The binder covers a patch of strands and flanking loops on a bacterial enzyme of the catechol 2,3-dioxygenase-like lactoylglutathione lyase family. This surface mixes aromatic and aliphatic side chains with an aspartate and several polar loop residues. The binder is a 115-residue nanobody, and both chains are numbered sequentially rather than by an antibody scheme. All structures and binding effects are computed, and only experiment could confirm them.

Target sequence: MPLDHIVTFLLTQNPDAATRFYRDMLGFTFVRDDGFALVFDLHGTPLRIGKVPSHTPAQNTVLGWEVSDMKAVVAELSAKGVAFERYPNMGQDEQGICTFPTGDKVAWFKDPDGNVLSLSQHAAV

Starting binder sequence: QVQLQESGGGLVQAGGSLRLSCAASGSSVSLSFMTWYRQAPGKQREWVATMNFGGRIAYASSVEGRFTLSRDNAKNTVYLQMNSLKPEDTAVYYCNLFTEPQQYWGQGTQVTVSS

In silico complex, binder last:
């Protein structure tokens, strides 16, 4: 199948806040504003954040990253002002990290538009 | 909307076996963490077993070696095979589907183990 490269998509109703979040807080490279979308480079994967007049975010995770050291990444993002989400009956620690009995770890946060983002650390990796 | 339907509960004598099923709709079990919990009358809900989306399984020590969690992706269903049942296993068994960050619960199925 000639589906050569993935492109990721989100929406924003506040492009300036989205730019500060993805560029300055998360540290991704801002590539351009092409009039329709903010374009970021996520370490070789493009992210297009479409500019819209209003956006109602999904309640599920829409973009996530696998990390090798969950505690370190959560600590760094928290120090930058990211507030990690808390959900009932998830067994999250004080940092908001959920550790499943399998050893898998997950943590959630939101961008300024309320898009749900996640970090995952697999036990076997 | 995600829905879970548990089945397979019932009355069984000690030493017997039951197989519980949890059929999911509106989400895929193969992309989810699937967990069984149980709750006896007047007690806190107790974790029983979890399967991650990659198929890795963990069991509570009280059931390890007796219970087996499995899934059938084509039927979008997980199973809890319960062998060597004891009266202490008497509880309502609940299926939980976790698909980031949402949790979904079934209504439960009663398991009663008579001595």
């Amino acid at each position: 199948m000639p589906l050569d490269h993935i492109v990721t998509f989100l929406l924003t109703q506040n492009p300036d806040a989205a730019t500060r979040f993805y560029r300055d807080m998360l540290g991704f490279t801002f590539v351009r504003d092409d009039g329709f979308a903010l374009v970021f480079d996520l370490h070789g994967t493009p992210l297009r954040i479409g500019k819209v007049p209003s956006h109602t975010p999904a309640q599920n995770t829409v973009l996530g990253w696998e990390v090798s050291d969950m505690k370190a990444v959560v600590a760094e993002l928290s120090a930058k002002g990211v507030a990690f989400e808390r959900y009932p009956n998830m067994g999250q620690d004080e940092q908001g990290i959920c550790t499943f009995p399998t050893g898998d770890k997950v943590a959630w946060f939101k961008d300024p538009d309320g898009n749900v983002l996640s970090l995952s650390q697999h036990a076997a990796v | 909307q995600v829905q879970l339907q548990e089945s397979g509960g019932g009355l069984v004598q000690a030493g017997g076996s039951l197989r519980l099923s949890c059929a999911a709709s509106g989400s895929s079990v193969s992309l989810s963490f699937m967990t069984w919990y149980r709750q006896a009358p007047g007690k806190q809900r107790e974790w029983v077993a979890t399967m991650n989306f990659g198929g890795r399984i963990a069991y509570a020590s009280s059931v390890e070696g007796r219970f087996t969690l499995s899934r059938d992706n084509a039927k979008n269903t997980v199973y809890l095979q319960m062998n060597s049942l004891k009266p202490e296993d008497t509880a309502v068994y609940y299926c939980n589907l976790f698909t980031e960050p949402q949790q979904y619960w079934g209504q439960g199925t009663q398991v009663t183990v008579s001595s």

Each variant is built on the current lead, initially the starting design, and compared with it.

Per the model, binding moves downward after serine 30 to glycine, leucine 31 to aspartate and glutamate 100 to alanine. The two CDR1 residues have no steady target contact, whereas CDR3 Glu100 touches the target's Trp108 and hydrogen-bonds to Thr61 and Ser118. The variant cannot be placed confidently, so the cause is unresolved.

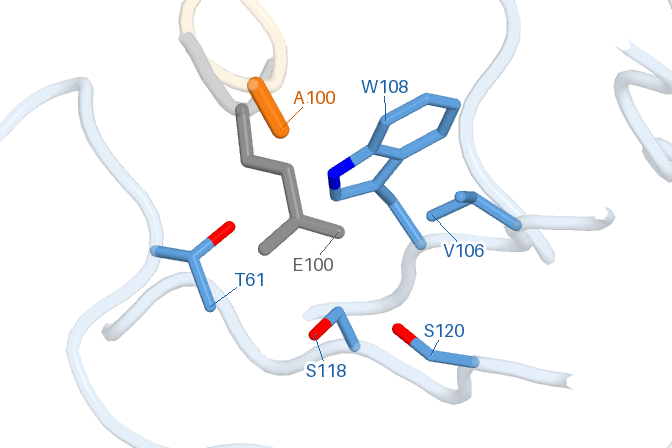
Glutamate 100 to alanine near target Thr61, Trp108 and Ser118, with the old side chain gray, the new one orange and target residues blue. In every panel, a dashed line is a polar contact in that particular model; the description keeps to bonds found in a majority of the models.

Proline 101 to leucine, in CDR3, is predicted to be neutral for binding. Leucine keeps proline's contacts with target Tyr87 and Trp108 but loses Asn60, and the neighboring Glu100 loses its contacts. Covering the aromatic pair may be enough to compensate. The lead keeps proline.

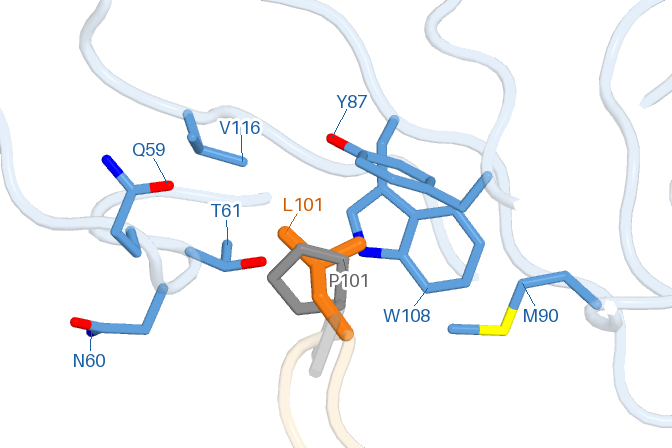
Proline 101 to leucine beside target Asn60, Tyr87 and Trp108.

With arginine 56 to tyrosine, alanine 58 to glycine and glutamine 102 to leucine, predicted affinity is lowered. In the lead, CDR2 Arg56 and Ala58 rest on the target's Pro101–Thr102 loop, while Arg56 and CDR3 Gln102 hydrogen-bond to the target backbone at Thr102 and Gln59, respectively. No reliable pose emerges, and the three effects cannot be separated.

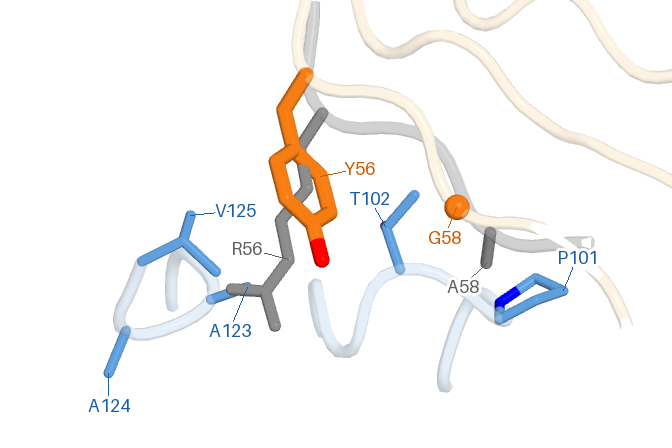
Arginine 56 to tyrosine and alanine 58 to glycine near target Pro101, Thr102 and Ala123.

Asparagine 52 to lysine yields a looser predicted binder. CDR2 Asn52 lies against target Thr102 and hydrogen-bonds to Asp104. Lysine could in principle pair with that aspartate, but its placement is uncertain, and it may be too long for a site that suits a short amide.

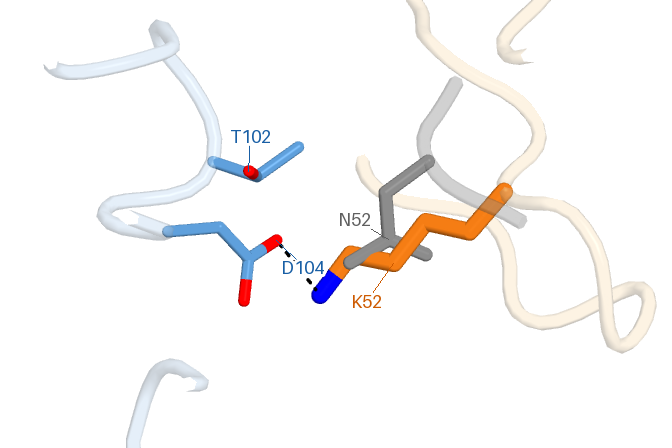
Asparagine 52 to lysine beside target Thr102 and Asp104.

When glutamate 100 is changed to glycine, computed affinity rises. The side-chain contacts with target Trp108 and Ser118 disappear, but the backbone stays paired with Thr61 and adds another hydrogen bond to it. The binder's Gln102 also settles against target Gln59. Glycine's flexibility, or removal of a partly buried charge, may help the loop fit. This variant becomes the current lead.

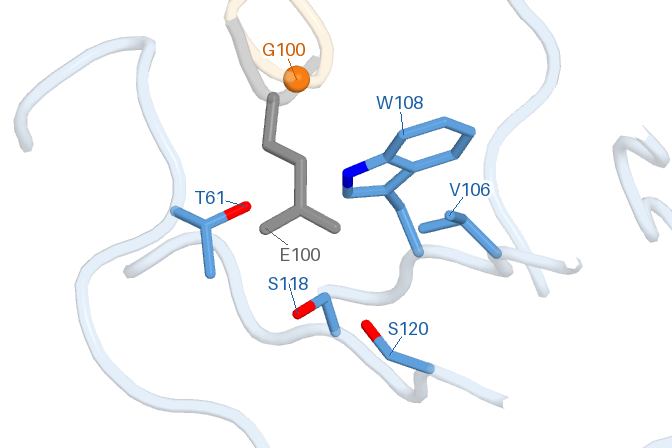
Glutamate 100 to glycine near target Thr61, Trp108 and Ser118.

Modelled binding moves upward after phenylalanine 98 to tyrosine and glutamine 102 to leucine, both in CDR3. Tyrosine keeps the ring contacts with target Met90, Phe100 and Trp108, while leucine stays against Gln59 without glutamine's hydrogen bond. The contacts do not explain the gain or assign it to either substitution. Both are carried forward.

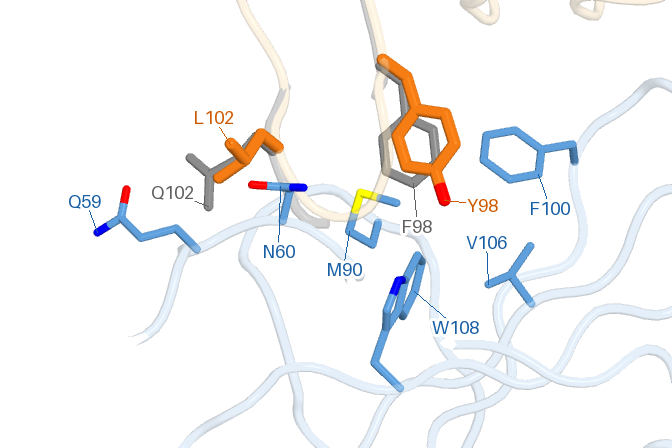
Phenylalanine 98 to tyrosine and glutamine 102 to leucine near target Gln59, Met90, Phe100 and Trp108.

Leucine 102 to proline is a heavy loser for predicted binding. The residue's contact shifts from target Gln59 to Asn60. A second proline directly after the binder's Pro101 probably constrains CDR3 in a less suitable shape.

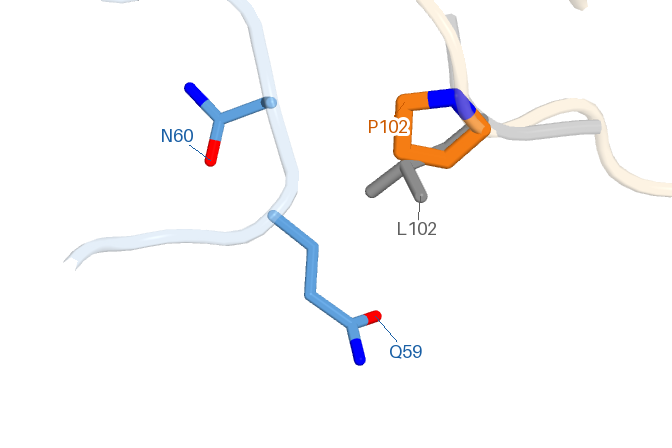
Leucine 102 to proline beside target Gln59 and Asn60.

With phenylalanine 33 to lysine, proline 101 to arginine and leucine 102 to arginine, expected affinity is sharply lowered. In the lead, CDR1 Phe33 meets target Phe100 and Asp104, the proline sits among Asn60, Tyr87, Trp108 and Val116, and the leucine touches Gln59. The variant has no dependable pose, but three positive charges plausibly fit poorly where nonpolar side chains were packed.

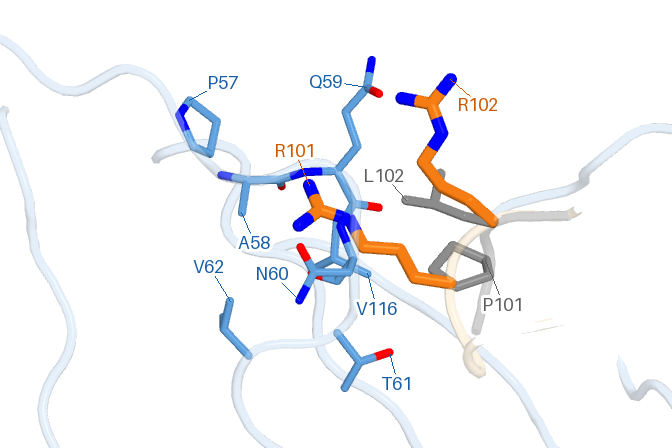
Proline 101 to arginine and leucine 102 to arginine, laid onto the earlier design's pose, near target Gln59, Asn60 and Val116.

Proline 101 to asparagine, together with leucine 102 to phenylalanine, yields a looser binder in the model. Asparagine hydrogen-bonds to target Gln59, Thr61 and Tyr87, and phenylalanine spans Gln59 and Asn60. However, contact with Val116 is lost, as is the backbone pairing between the binder's Gly100 and Thr61. The new polar bonds may not repay the cost of shedding water.

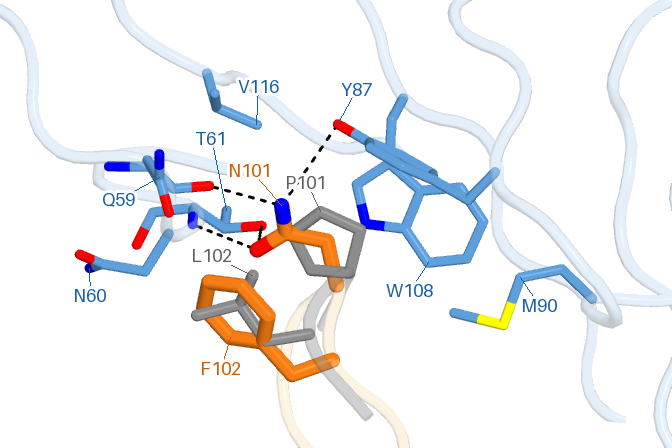
Proline 101 to asparagine and leucine 102 to phenylalanine near target Gln59, Thr61, Tyr87 and Val116.

When proline 101 becomes phenylalanine and leucine 102 becomes isoleucine, predicted affinity falls steeply. The complex is too uncertain to assign new contacts. Both replacements are nonpolar, so shape is the likelier problem: the ring may crowd target Tyr87 and Trp108, or the beta-branched isoleucine may strain the loop.

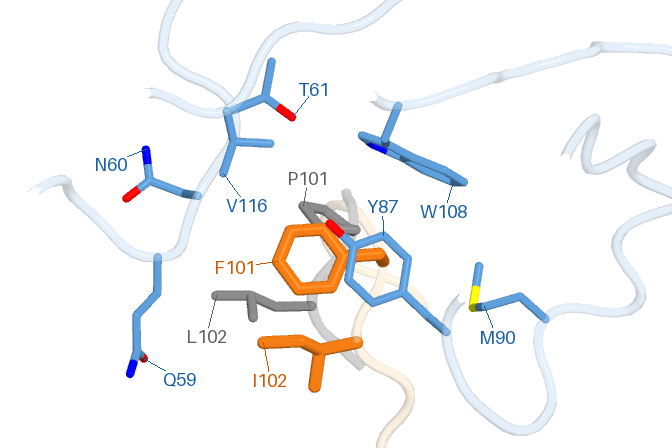
Proline 101 to phenylalanine and leucine 102 to isoleucine near target Gln59, Tyr87 and Trp108.

Computed binding moves downward after phenylalanine 33 to valine and arginine 56 to phenylalanine. Valine reaches target Phe100 but no longer Asp104. Phenylalanine keeps Thr102 but loses arginine's contact with Ala123 and its hydrogen bond to the Ala124 backbone. Either reduction in reach could account for the decline.

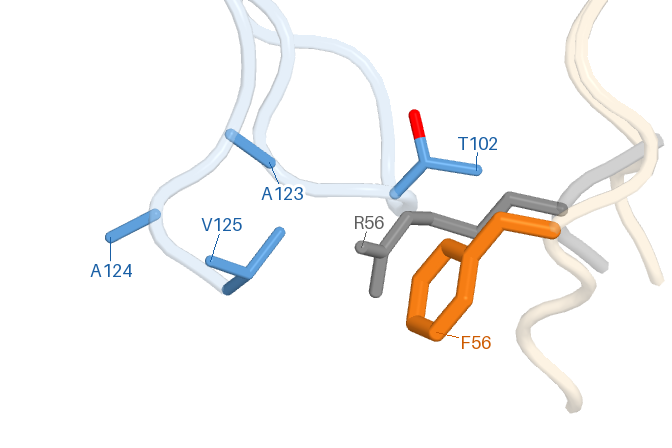
Arginine 56 to phenylalanine near target Thr102, Ala123 and Ala124.

The combination of phenylalanine 33 to tyrosine, phenylalanine 53 to proline and tyrosine 98 to leucine is a strong winner for predicted binding. Tyr33 keeps the packing against target Phe100 and Asp104 and adds a hydrogen bond to the aspartate. CDR2 position 53 gives up only a glancing contact with target His122, and Leu98 retains Met90 and Phe100 while releasing Trp108. The binder's Thr99 and Gly100 now hydrogen-bond to target Asn60, and the backbone pairing with Thr61 is lost. The new bonds plausibly help, although no substitution is isolated. All three enter the current lead.

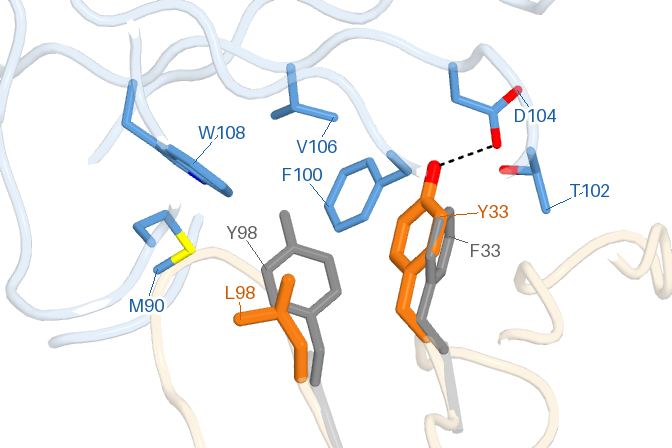
Phenylalanine 33 to tyrosine and tyrosine 98 to leucine near target Met90, Phe100, Asp104 and Trp108.

With tyrosine 33 to phenylalanine, isoleucine 57 to leucine and leucine 102 to glutamine, modelled affinity is lowered. Position 33 loses its hydrogen bond to target Asp104, and CDR2 position 57 still only grazes Thr102. Glutamine regains its bond to the Gln59 backbone but leaves Asn60, and the binder's Thr99–Gly100 segment trades its Asn60 bonds for Thr61. The result fits a useful tyrosine hydroxyl without proving it.

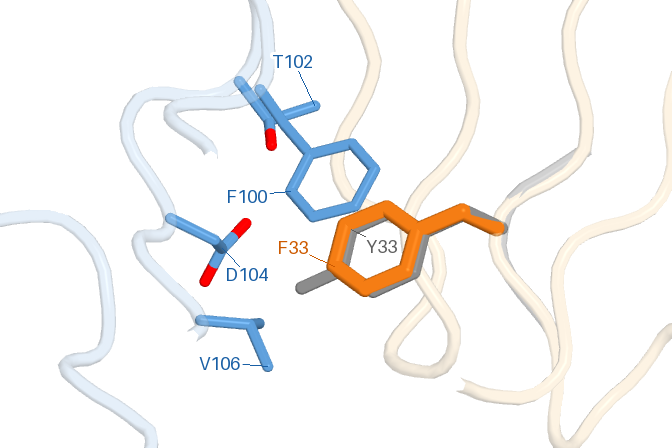
Tyrosine 33 to phenylalanine beside target Phe100 and Asp104.

Tyrosine 33 to proline yields a much looser predicted binder. Proline still touches target Phe100 but loses both packing and hydrogen bonding with Asp104, which a new bond from the binder's Gln103 to the target's Pro88 backbone does not offset. Reaching the aspartate appears important, although proline may also distort the binder's backbone.

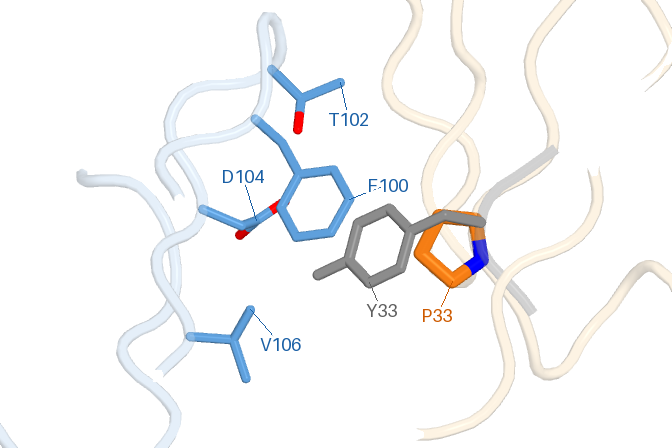
Tyrosine 33 to proline beside target Phe100 and Asp104.

When isoleucine 57 alone is changed to leucine, computed affinity holds steady. Both isomers merely brush target Thr102, and the lead keeps isoleucine. This suggests that the earlier loss involving this substitution came from position 33, position 102 or both.

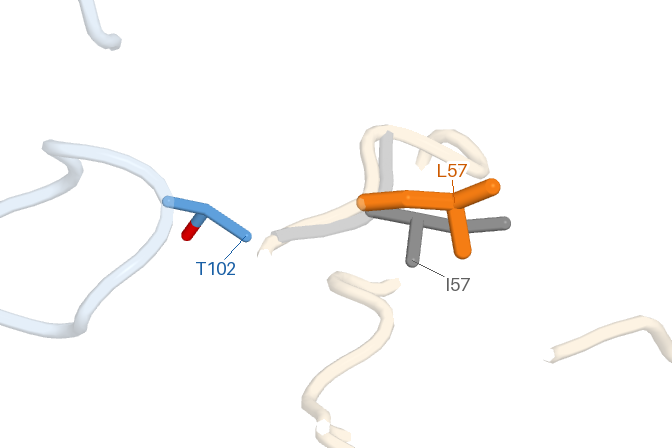
Isoleucine 57 to leucine near target Thr102.

Per the model, binding moves downward after glutamine 103 to leucine. CDR3 Gln103 hydrogen-bonds to the target's Asn89 backbone and lies against Met90, whereas leucine only skims Asn89. The bonds from the binder's Thr99 and Gly100 to target Asn60 also vanish, suggesting that the amide helps position the loop.

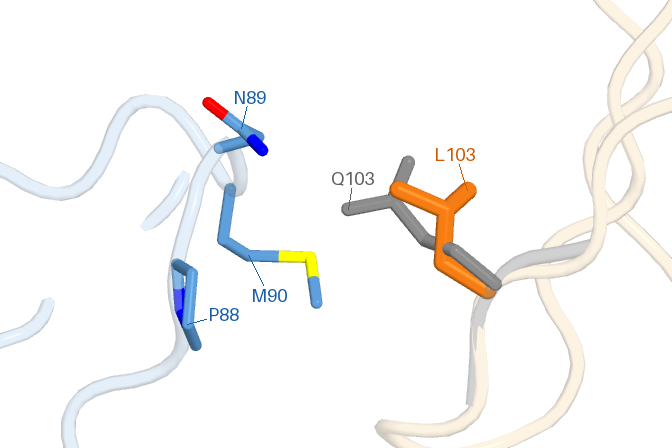
Glutamine 103 to leucine beside target Asn89 and Met90.

Threonine 99 to glutamate, combined with proline 101 to alanine, is a heavy loser for expected binding. Glutamate makes no lasting contact, and both hydrogen bonds to target Asn60 are lost. Alanine keeps Tyr87 and Trp108 but falls short of Val116, and the binder's Thr50 leaves target Pro101. Lost polar anchoring and thinner packing may both contribute.

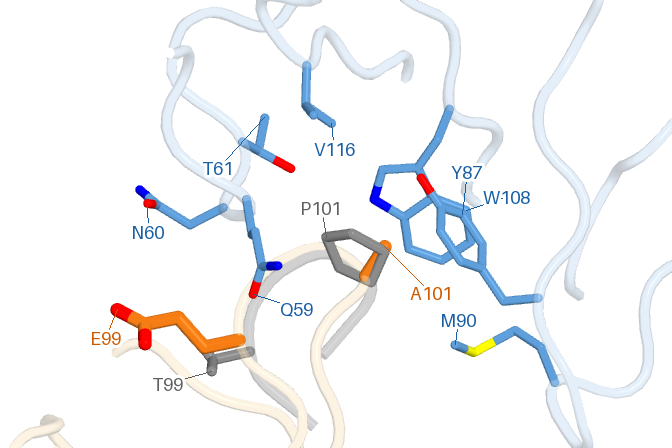
Threonine 99 to glutamate and proline 101 to alanine near target Asn60, Tyr87, Trp108 and Val116.

The best design overall differs from the start by phenylalanine 33 to tyrosine, phenylalanine 53 to proline, phenylalanine 98 to leucine, glutamate 100 to glycine and glutamine 102 to leucine. It is predicted to bind far better, with a confidently modelled interface.

Final binder sequence: QVQLQESGGGLVQAGGSLRLSCAASGSSVSLSYMTWYRQAPGKQREWVATMNPGGRIAYASSVEGRFTLSRDNAKNTVYLQMNSLKPEDTAVYYCNLLTGPLQYWGQGTQVTVSS

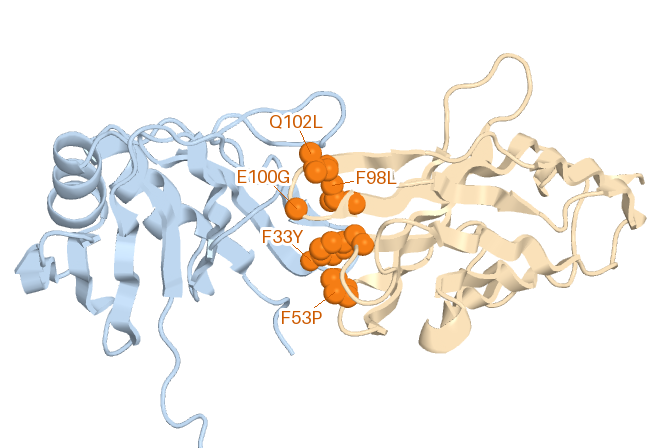
The whole final complex, with the target pale blue, the binder pale orange and side chains that differ from the start as orange spheres.

Against this target, the predictions favor nonpolar packing bordered by short, well-placed polar groups. Binder position 33 suits tyrosine, which covers target Phe100 and joins the binder's Asn52 in hydrogen-bonding to Asp104. The binder's Trp47, Thr50, Arg56 and Ala58 cover the target's Pro101–Thr102 loop. In CDR3, the favored residues are leucine at 98 against target Met90 and Phe100, threonine at 99 and glycine at 100 bonding to Asn60, proline at 101 against Tyr87, Trp108 and Val116, leucine at 102 along Gln59 and Asn60, and glutamine at 103 bonding to the Asn89 backbone.

The predictions disfavor proline at binder positions 33 and 102, lysine at 52 and leucine at 103. They also caution against new charges in CDR3, small residues at 33, aromatics at 56, and polar or aromatic residues at 101, although these appear only in combined substitutions. Extra hydrogen bonds alone do not ensure a better predicted binder.